A binder for this site on bacterial futalosine hydrolase faced a mixed chemical problem. Exposed leucine and methionine side chains lay close to glutamates and arginines, and covering greasy surface can also strip water from the charges beside it.

The target sequence: MILLVAATEMEALPVAGKTTGQPHALFIAGVGPLETAVRLTRRLGEVRGEISLVLNFGVAGAYGGSGADLLDICLAEREVLGDFGICHAERIEPFDGQLAGNSVFPLDPRYLARAAEMLGELDYNCKKGVFVTVNGASATARRGAMLRAAHNGLCENMEGAAVARVCEEFVVPCLEVRCVSNMVEDRNPANWQLAAAVQRCGQVVSLLIDHLAPI

The starting design, a helical minibinder of 68 residues: MDMNREEAIEVFIERLDGQLTSADVDDDDIQKAKKEKREYLESIPDDEFYEKLDELLDKIEDSYNEIF

The predicted pose of the binder on its target:
């Protein structure tokens, strides 16, 4: 079955009651990489033998100049731990040592290609790229520009690298889709399109449940 | 939110599961509580059900706004 993973009940609402399409279960992983990693590790430890795909979904902040804009559907090619490192005023210096582990996690390329093709046939113009996971949500255009430059980032979230890392541990394919709810800029929630992005993401996830066969 | 009553009942059940799991409730007791809650929600009149649903959706939105 497909395990649907969202950080919050708000993001999951459009699909929470879905009973049709391919076999699936919904899991609320919590906000931030730490809580997500703990909860998803426990869940996959219990049910991994039943899971053919983890589909991580929700909203995201688009980096200015990345090519993503409000309400765009974005597919992750890879996830990166964006603010894991030595934090200087103007840059994040990566750790120089093997003790830190990997900070970059590829998403499943076969599921990504099929999802992009299927959504393109349904007239979705999906953006593909690097998703940046942060432990601190960016509240300034300056921090957004720094993270975009450091990682060639498309958009920002708080869970995706944790989901990808846990799926890597359990050898489960991972696909990540997000809808842009806001630009990463000086914080102004009045500019956000949160409700529309949540609904649009749920529509895309519902289509993936209906049409994305297991590989 | 365009969901039918059966779909909306699943929103209540997923929330109950999350709450009890976070409280370290035993799995057998979680499954019993989910079954009892489902039976209750299936039994009540539509007007009472949709009033409860409106309250739940407000709580979900409020919880998100407390974070972001």
């Amino acid at each position: 079955m497909i395990l649907l993973v969202a950080a919050t009940e708000m993001e999951a609402l459009p699909v929470a009651g879905k009973t049709t399409g391919q076999p699936h279960a919904l899991f609320i992983a919590g906000v931030g990489p730490l809580e997500t990693a703990v909860r998803l590790t426990r869940r996959l430890g219990e049910v991994r033998g039943e899971i053919s795909l983890v589909l991580n979904f929700g909203v995201a902040g688009a980096y200015g100049g990345s090519g993503a804009d409000l309400l765009d559907i974005c597919l992750a090619e890879r996830e990166v731990l964006g603010d894991f490192g030595i934090c200087h005023a103007e840059r994040i210096e990566p750790f120089d040592g093997q003790l830190a582990g990997n900070s970059v996690f590829p998403l499943d390329p076969r599921y990504l290609a099929r999802a992009a093709e299927m959504l393109g046939e349904l007239d979705y113009n999906c953006k593909k790229g690097v998703f940046v996971t942060v432990n601190g949500a960016s509240a300034t255009a300056r921090r957004g520009a720094m993270l975009r430059a450091a990682h060639n980032g498309l958009c920002e979230n708080m869970e995706g690298a944790a989901v990808a890392r846990v799926c890597e541990e359990f050898v489960v394919p991972c696909l990540e889709v997000r809808c842009v709810s806001n630009m990463v800029e000086d914080r102004n929630p009045a500019n956000w399109q949160l409700a529309a992005a949540v609904q649009r993401c749920g529509q895309v996830v519902s289509l993936l449940i209906d049409h994305l066969a297991p590989i | 939110m365009d969901m039918n009553r059966e779909e909306a009942i699943e929103v209540f059940i997923e929330r109950l599961d999350g709450q009890l799991t976070s409280a370290d409730v035993d799995d057998d007791d979680i499954q019993k509580a989910k079954k009892e809650k489902r039976e209750y929600l299936e039994s009540i009149p539509d007007d009472e059900f949709y009033e409860k649903l409106d309250e739940l959706l407000d709580k979900i939105e409020d919880s998100y706004n407390e974070i972001f």

All structures and outcomes were computed rather than measured, with each effect judged by comparing how modelled interfaces scored. Each design was built on the best so far, the baseline, and every swap was in the binder.

The first design combined Asn4Thr, Asp28Glu and Tyr64Phe. Only Tyr64, in the third helix, had steady contacts, resting against the target's Thr8, Met10 and Leu194. Predicted binding was about the same, so the baseline stayed. Phe64 kept those partners and added Glu11, suggesting that the ring could do the job without its hydroxyl.

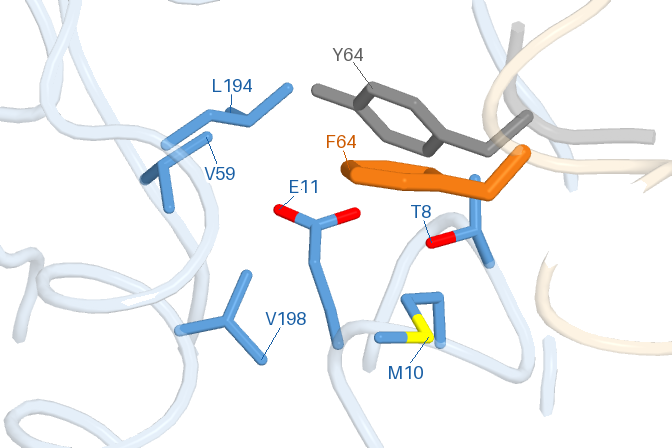
Tyr64Phe near the target's Thr8, Met10 and Leu194, with the old side chain gray, the new one orange and target residues blue. Throughout, dashed lines are the polar contacts of just the one model drawn; the text goes by what most predictions agree on, which may be fewer bonds.

Glu7Leu, Glu10Gln and Arg15Glu altered the first helix. Both glutamates had lain against the target's Gly17, while Arg15 formed a salt bridge with its Glu9. The result was a large predicted loss. The binder could not be placed reliably, but charge reversal was a plausible cause, since Glu15 would face another acid.

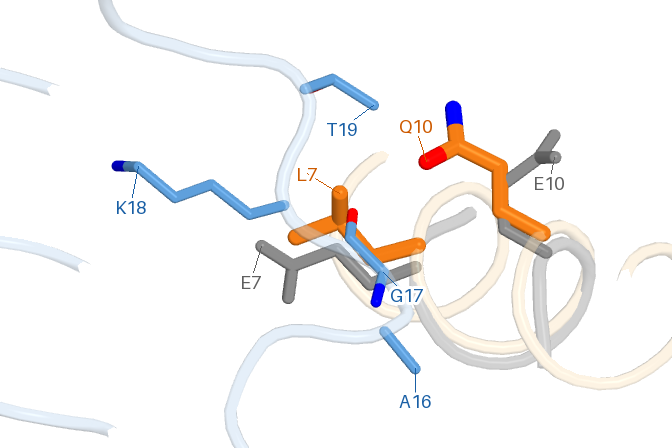
Glu7Leu and Glu10Gln, overlaid on the baseline pose near the target's Ala16 and Gly17.

Next came Glu10Met, Val11Ala and Asp24Gly. On the target, Glu10 had touched Gly17, Val11 had covered Leu13 and Ala16, and the loop residue Asp24 had grazed Arg42. This design was far inferior by the score. No dependable pose emerged. Shrinking valine may have removed hydrophobic packing, though the other swaps could have contributed.

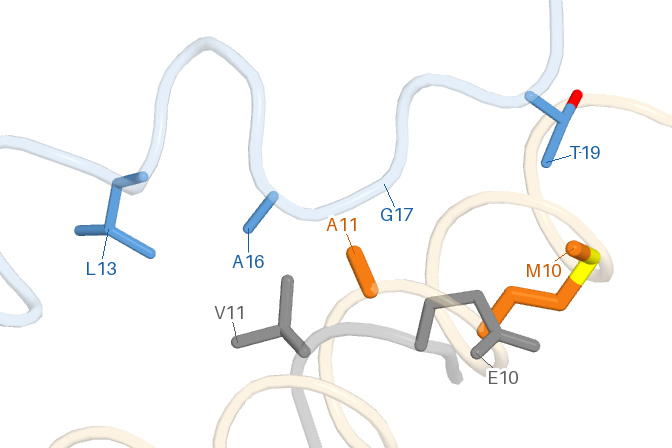
Val11Ala and Glu10Met, overlaid on the baseline pose near the target's Leu13, Ala16 and Gly17.

Asp2Asn and Met3Phe were tried with Arg15Tyr. Asp2 had no regular partner, Met3 had brushed the target's Leu13, and Arg15 had paired with its Glu9. Binding was predicted to be much weaker, and the binder's placement was uncertain. Both replacements of Arg15 had removed its positive charge, which pointed to the salt bridge without isolating it.

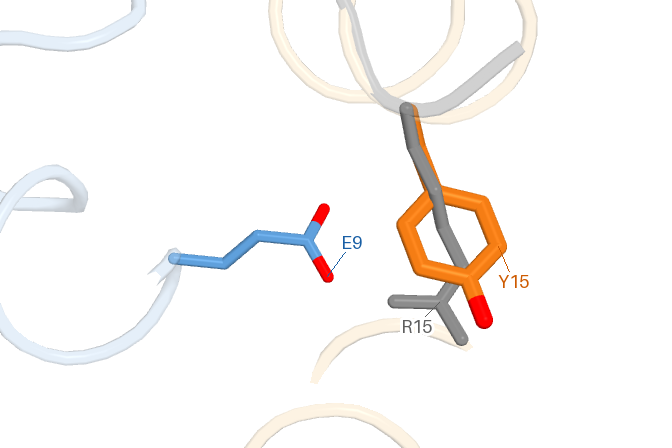
Arg15Tyr, overlaid on the baseline pose beside the target's Glu9.

Ile67Leu and Phe68Leu changed the binder's tail. Ile67 had skimmed the target's Val31, while Phe68 lay against Val31 and Met158 and made a backbone hydrogen bond to Arg187. The pair was expected to hurt badly. With no trustworthy pose, the contacts could not say whether the altered branching or the missing ring mattered.

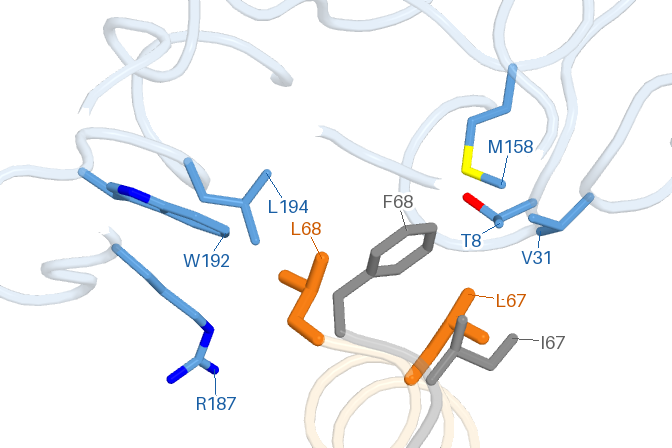
Phe68Leu and Ile67Leu near the target's Val31, Met158, Arg187 and Trp192.

Another design carried Ala23Leu, Asp24Gly and Glu61Asp. Ala23 had no steady contact, Asp24 just reached the target's Arg42, and Glu61 leaned on its Met10 from the third helix. A large predicted loss followed, again without a reliable pose. Asp24Gly had now appeared in two such designs, so a more flexible loop was one suspect, alongside the shorter reach of Asp61.

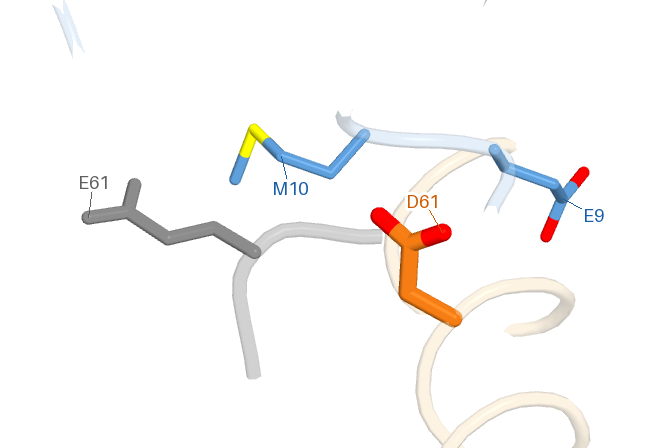
Glu61Asp, overlaid on the baseline pose near the target's Glu9 and Met10.

Asn4Thr and Tyr64Phe returned, this time with Leu53Phe. Of the old residues, only Tyr64 had engaged the target, at Thr8, Met10 and Leu194. The score hardly moved, and the starting design remained the baseline. Phe64 again added the target's Glu11, while Thr4 and Phe53 found no lasting partner, so the extra hydrophobic bulk apparently offered the interface nothing.

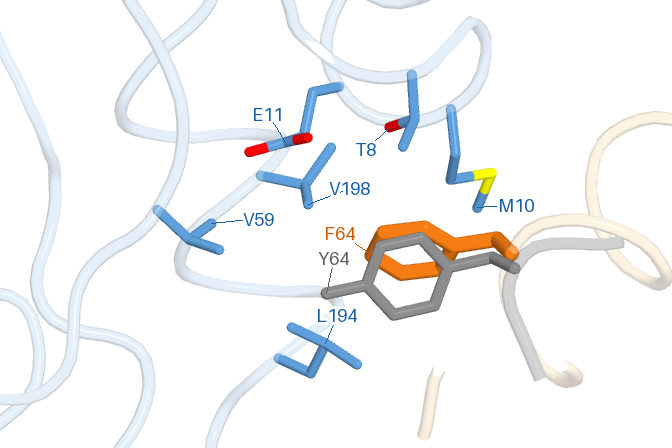
Tyr64Phe among the target's Thr8, Met10, Glu11 and Leu194.

Glu14Leu and Asp27Tyr replaced two acids. Glu14, in the first helix, had made only glancing contact with the target's Leu26, and Asp27, in the second, had no steady partner. This design was predicted to bind much more tightly and became the baseline. In a shifted pose, Leu14 settled on the target's strand residues Leu26 and Ile28, and Tyr27 lay along its helical Arg43, Glu46 and Val47. The binder's Asp17 also gained a salt bridge to Arg43, and its Thr21 met the target's Phe27 and Arg39. Leucine probably suited the greasy strand better than a carboxylate, while tyrosine spanned a gap that aspartate could not, but neither swap was tested alone.

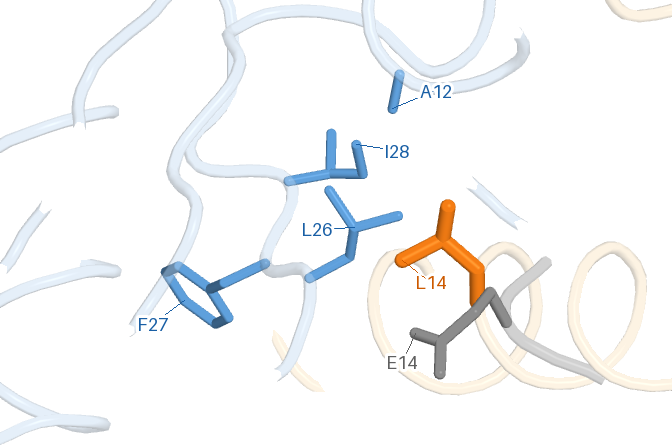
Glu14Leu beside the target's Leu26, Phe27 and Ile28.

Asp17Glu, Tyr27Gln and Glu61Val followed. On the target, Asp17 had paired with Arg43, Tyr27 had covered Arg43, Glu46 and Val47, and Glu61 now only grazed Met10. By the score, the design was far inferior. Glu17 lost the salt bridge, Gln27 held only Glu46, albeit with a hydrogen bond, and Val61 still grazed Met10. The binder's Thr21 also lost its contacts. This patch seemed to need a broad ring, an acid of the right length, or both.

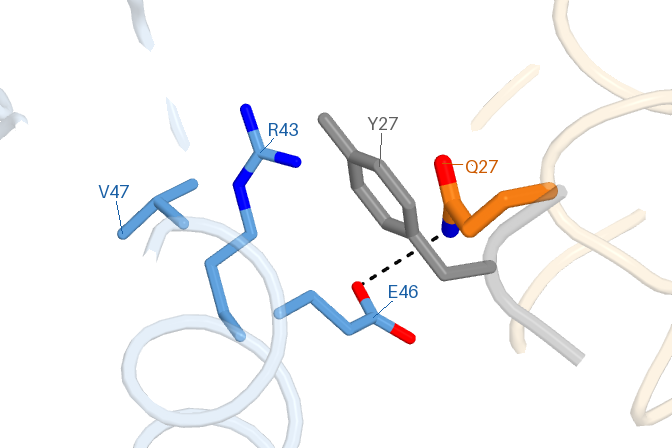
Tyr27Gln facing the target's Arg43, Glu46 and Val47.

The next design joined Leu14Tyr, Asp24Ser and Phe68Gly. Leu14 had sat on the target's Leu26 and Ile28, Asp24 had a salt bridge to Arg42, and Phe68 now rested on Trp192 and Leu194 while bonding to Arg187. There was little predicted change, and the baseline stood. Tyr14 kept the strand contacts, reached the target's Ala12 and Ala16, and hydrogen-bonded to its Glu9 backbone. Ser24 scarcely met Arg42 and Gly68 let go, but the binder's Ile67 picked up Met10 and Leu194. Gains may have offset losses, or the loop and tail mattered little in this pose.

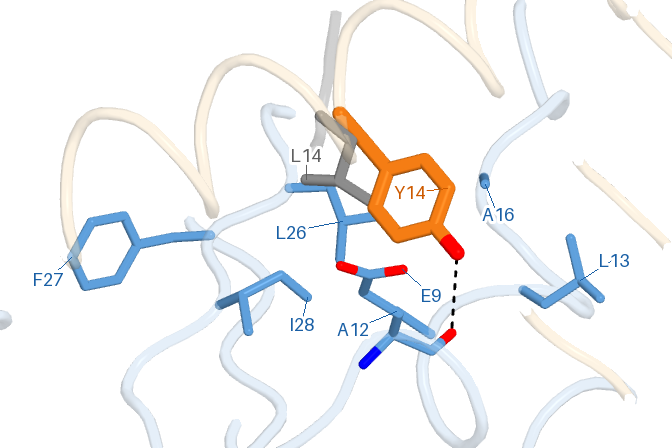
Leu14Tyr among the target's Glu9, Ala12, Ala16, Leu26 and Ile28.

Asp24Glu and Phe68Leu revisited the salt bridge to the target's Arg42 and the ring on its Trp192 and Leu194. They were expected neither to help nor to hurt, and were not kept. Glu24 touched Arg42 with a backbone hydrogen bond in place of the salt bridge, and Leu68 only brushed its neighbors. Phe68Leu had earlier accompanied a large loss, so perhaps Ile67Leu was responsible then, or the newer baseline depended less on its tail.

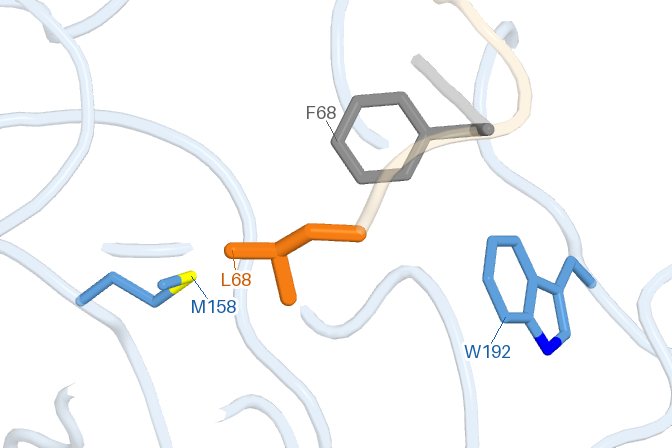
Phe68Leu near the target's Met158 and Trp192, with the old binder overlaid on the new pose.

Glu7Asp, Val11Leu and Leu57Gly came next. Glu7 had touched the target's Gly17, while Val11 and Leu57 converged on its Leu13 from the first and third helices. The predicted loss was large. Asp7 and Leu11 kept their partners, but Gly57 had none, and the binder's Leu14 and Ile60 slipped off Ile28 and Leu13, respectively. Glycine was the likeliest cause, since it both removes a hydrophobic side chain and tends to destabilize helices.

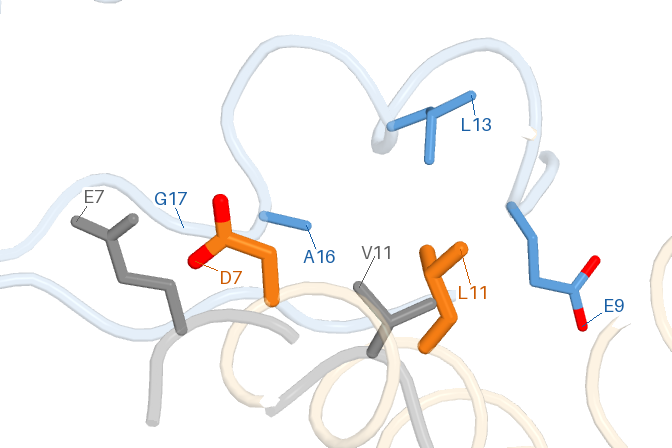
Val11Leu and Glu7Asp near the target's Leu13, Ala16 and Gly17.

Gly18Asn and Thr21Gln, both in the first helix, were combined with Tyr64Phe. Gly18 had hardly reached the target's Arg39, Thr21 had touched Phe27 and Arg39 and hydrogen-bonded to Arg43, and Tyr64 had occupied the patch around Met10 and Leu194. The design was superior by the score, and all three swaps entered the baseline. Asn18 hydrogen-bonded to the target's Glu9 and Arg39 and lay against Ile28. Gln21 traded the Arg43 bond for one to the Ile28 backbone, and Phe64 stayed on its patch. Since Tyr64Phe had appeared in two neutral designs, the new polar contacts were the more likely explanation.

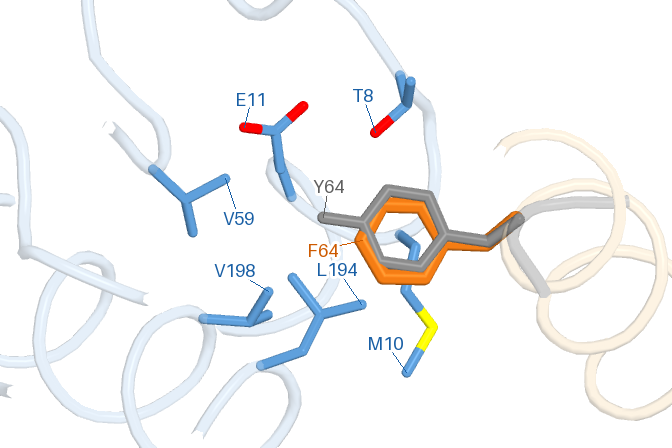
Tyr64Phe beside the target's Thr8, Met10, Leu194 and Val198.

Met1Val, Asp24Trp and Ile60His altered three separate contacts with the target: Met1 on Leu13, Asp24 paired with Arg42, and Ile60 on Glu9 and Met10. This design was predicted to bind more weakly and was set aside. Val1 lost contact, Trp24 lay on the target's Val38 and Arg42 without a salt bridge, and His60 hydrogen-bonded to Glu9 but left Met10. The new contacts apparently did not repay the lost hydrophobic cover and charge pairing.

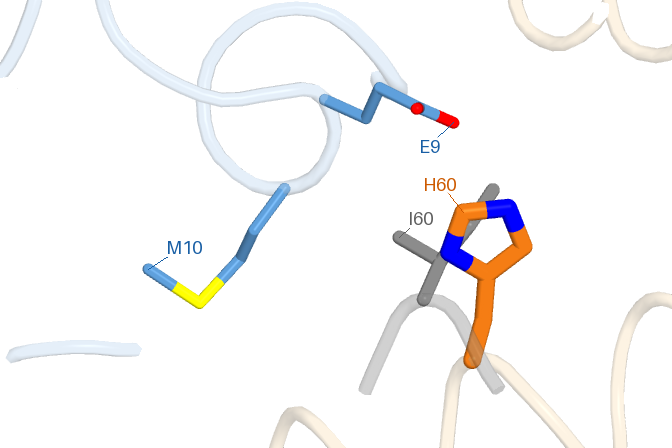
Ile60His next to the target's Glu9 and Met10.

Leu16Val, Gln21Thr and Ser22Ala all fell in the first helix. Leu16 had no steady target contact, Gln21 had touched the target's Phe27 and Arg39 and bonded to its Ile28 backbone, and Ser22 had hydrogen-bonded to Arg39. The outcome was a predicted gain, and the swaps were kept. Thr21 retained the packing and restored the bond to Arg43, while Ala22 only skimmed Arg39. These contacts did not clearly explain the gain, though alanine's preference for helices may have helped. Threonine's return also hinted that Asn18 had mattered more than Gln21 earlier.

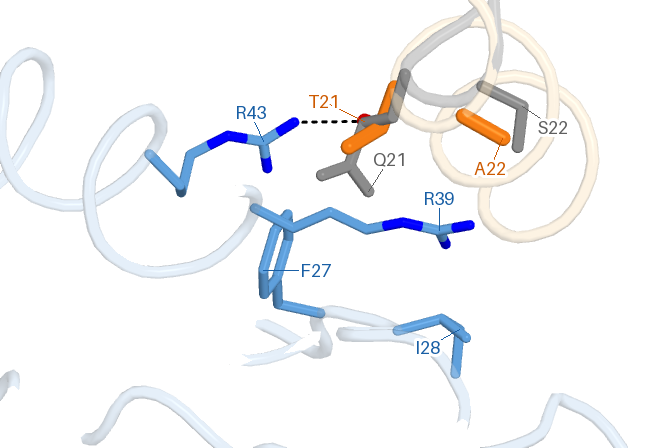
Gln21Thr and Ser22Ala near the target's Phe27, Ile28, Arg39 and Arg43.

That design ranked best overall and was predicted to bind far more tightly than the start. It differed by Glu14Leu, Leu16Val, Gly18Asn, Ser22Ala, Asp27Tyr and Tyr64Phe.

Its sequence: MDMNREEAIEVFILRVDNQLTAADVDYDDIQKAKKEKREYLESIPDDEFYEKLDELLDKIEDSFNEIF

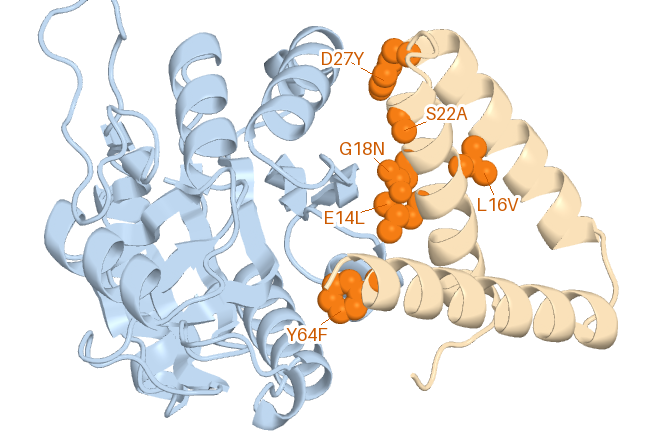
The whole final complex, with the target pale blue, the binder pale orange and side chains that differ from the start as orange spheres.

The predictions favored a binder that covered the target's hydrophobic patches and paired with the charges between them, although grouped swaps left individual roles as inferences. That meant leucine, or possibly tyrosine, at binder position 14 over the target's Leu26 and Ile28, and tyrosine at 27 along its Arg43, Glu46 and Val47. Hydrophobic side chains at binder positions 1, 11 and 57 surrounded the target's Leu13, while isoleucine at 60 and either phenylalanine or tyrosine at 64 covered its Met10. The favored polar residues were the binder's Arg15 for the target's Glu9, Asn18 for Glu9 and Arg39, and Asp17 and Thr21 for Arg43.

Binder positions 24 and 68 tolerated some changes once Leu14 and Tyr27 were present. The predictions went against designs that removed the positive charge at 15, lengthened Asp17 while dropping the ring at 27, or put small or polar residues at the hydrophobic contacts made by 11, 57 and 60.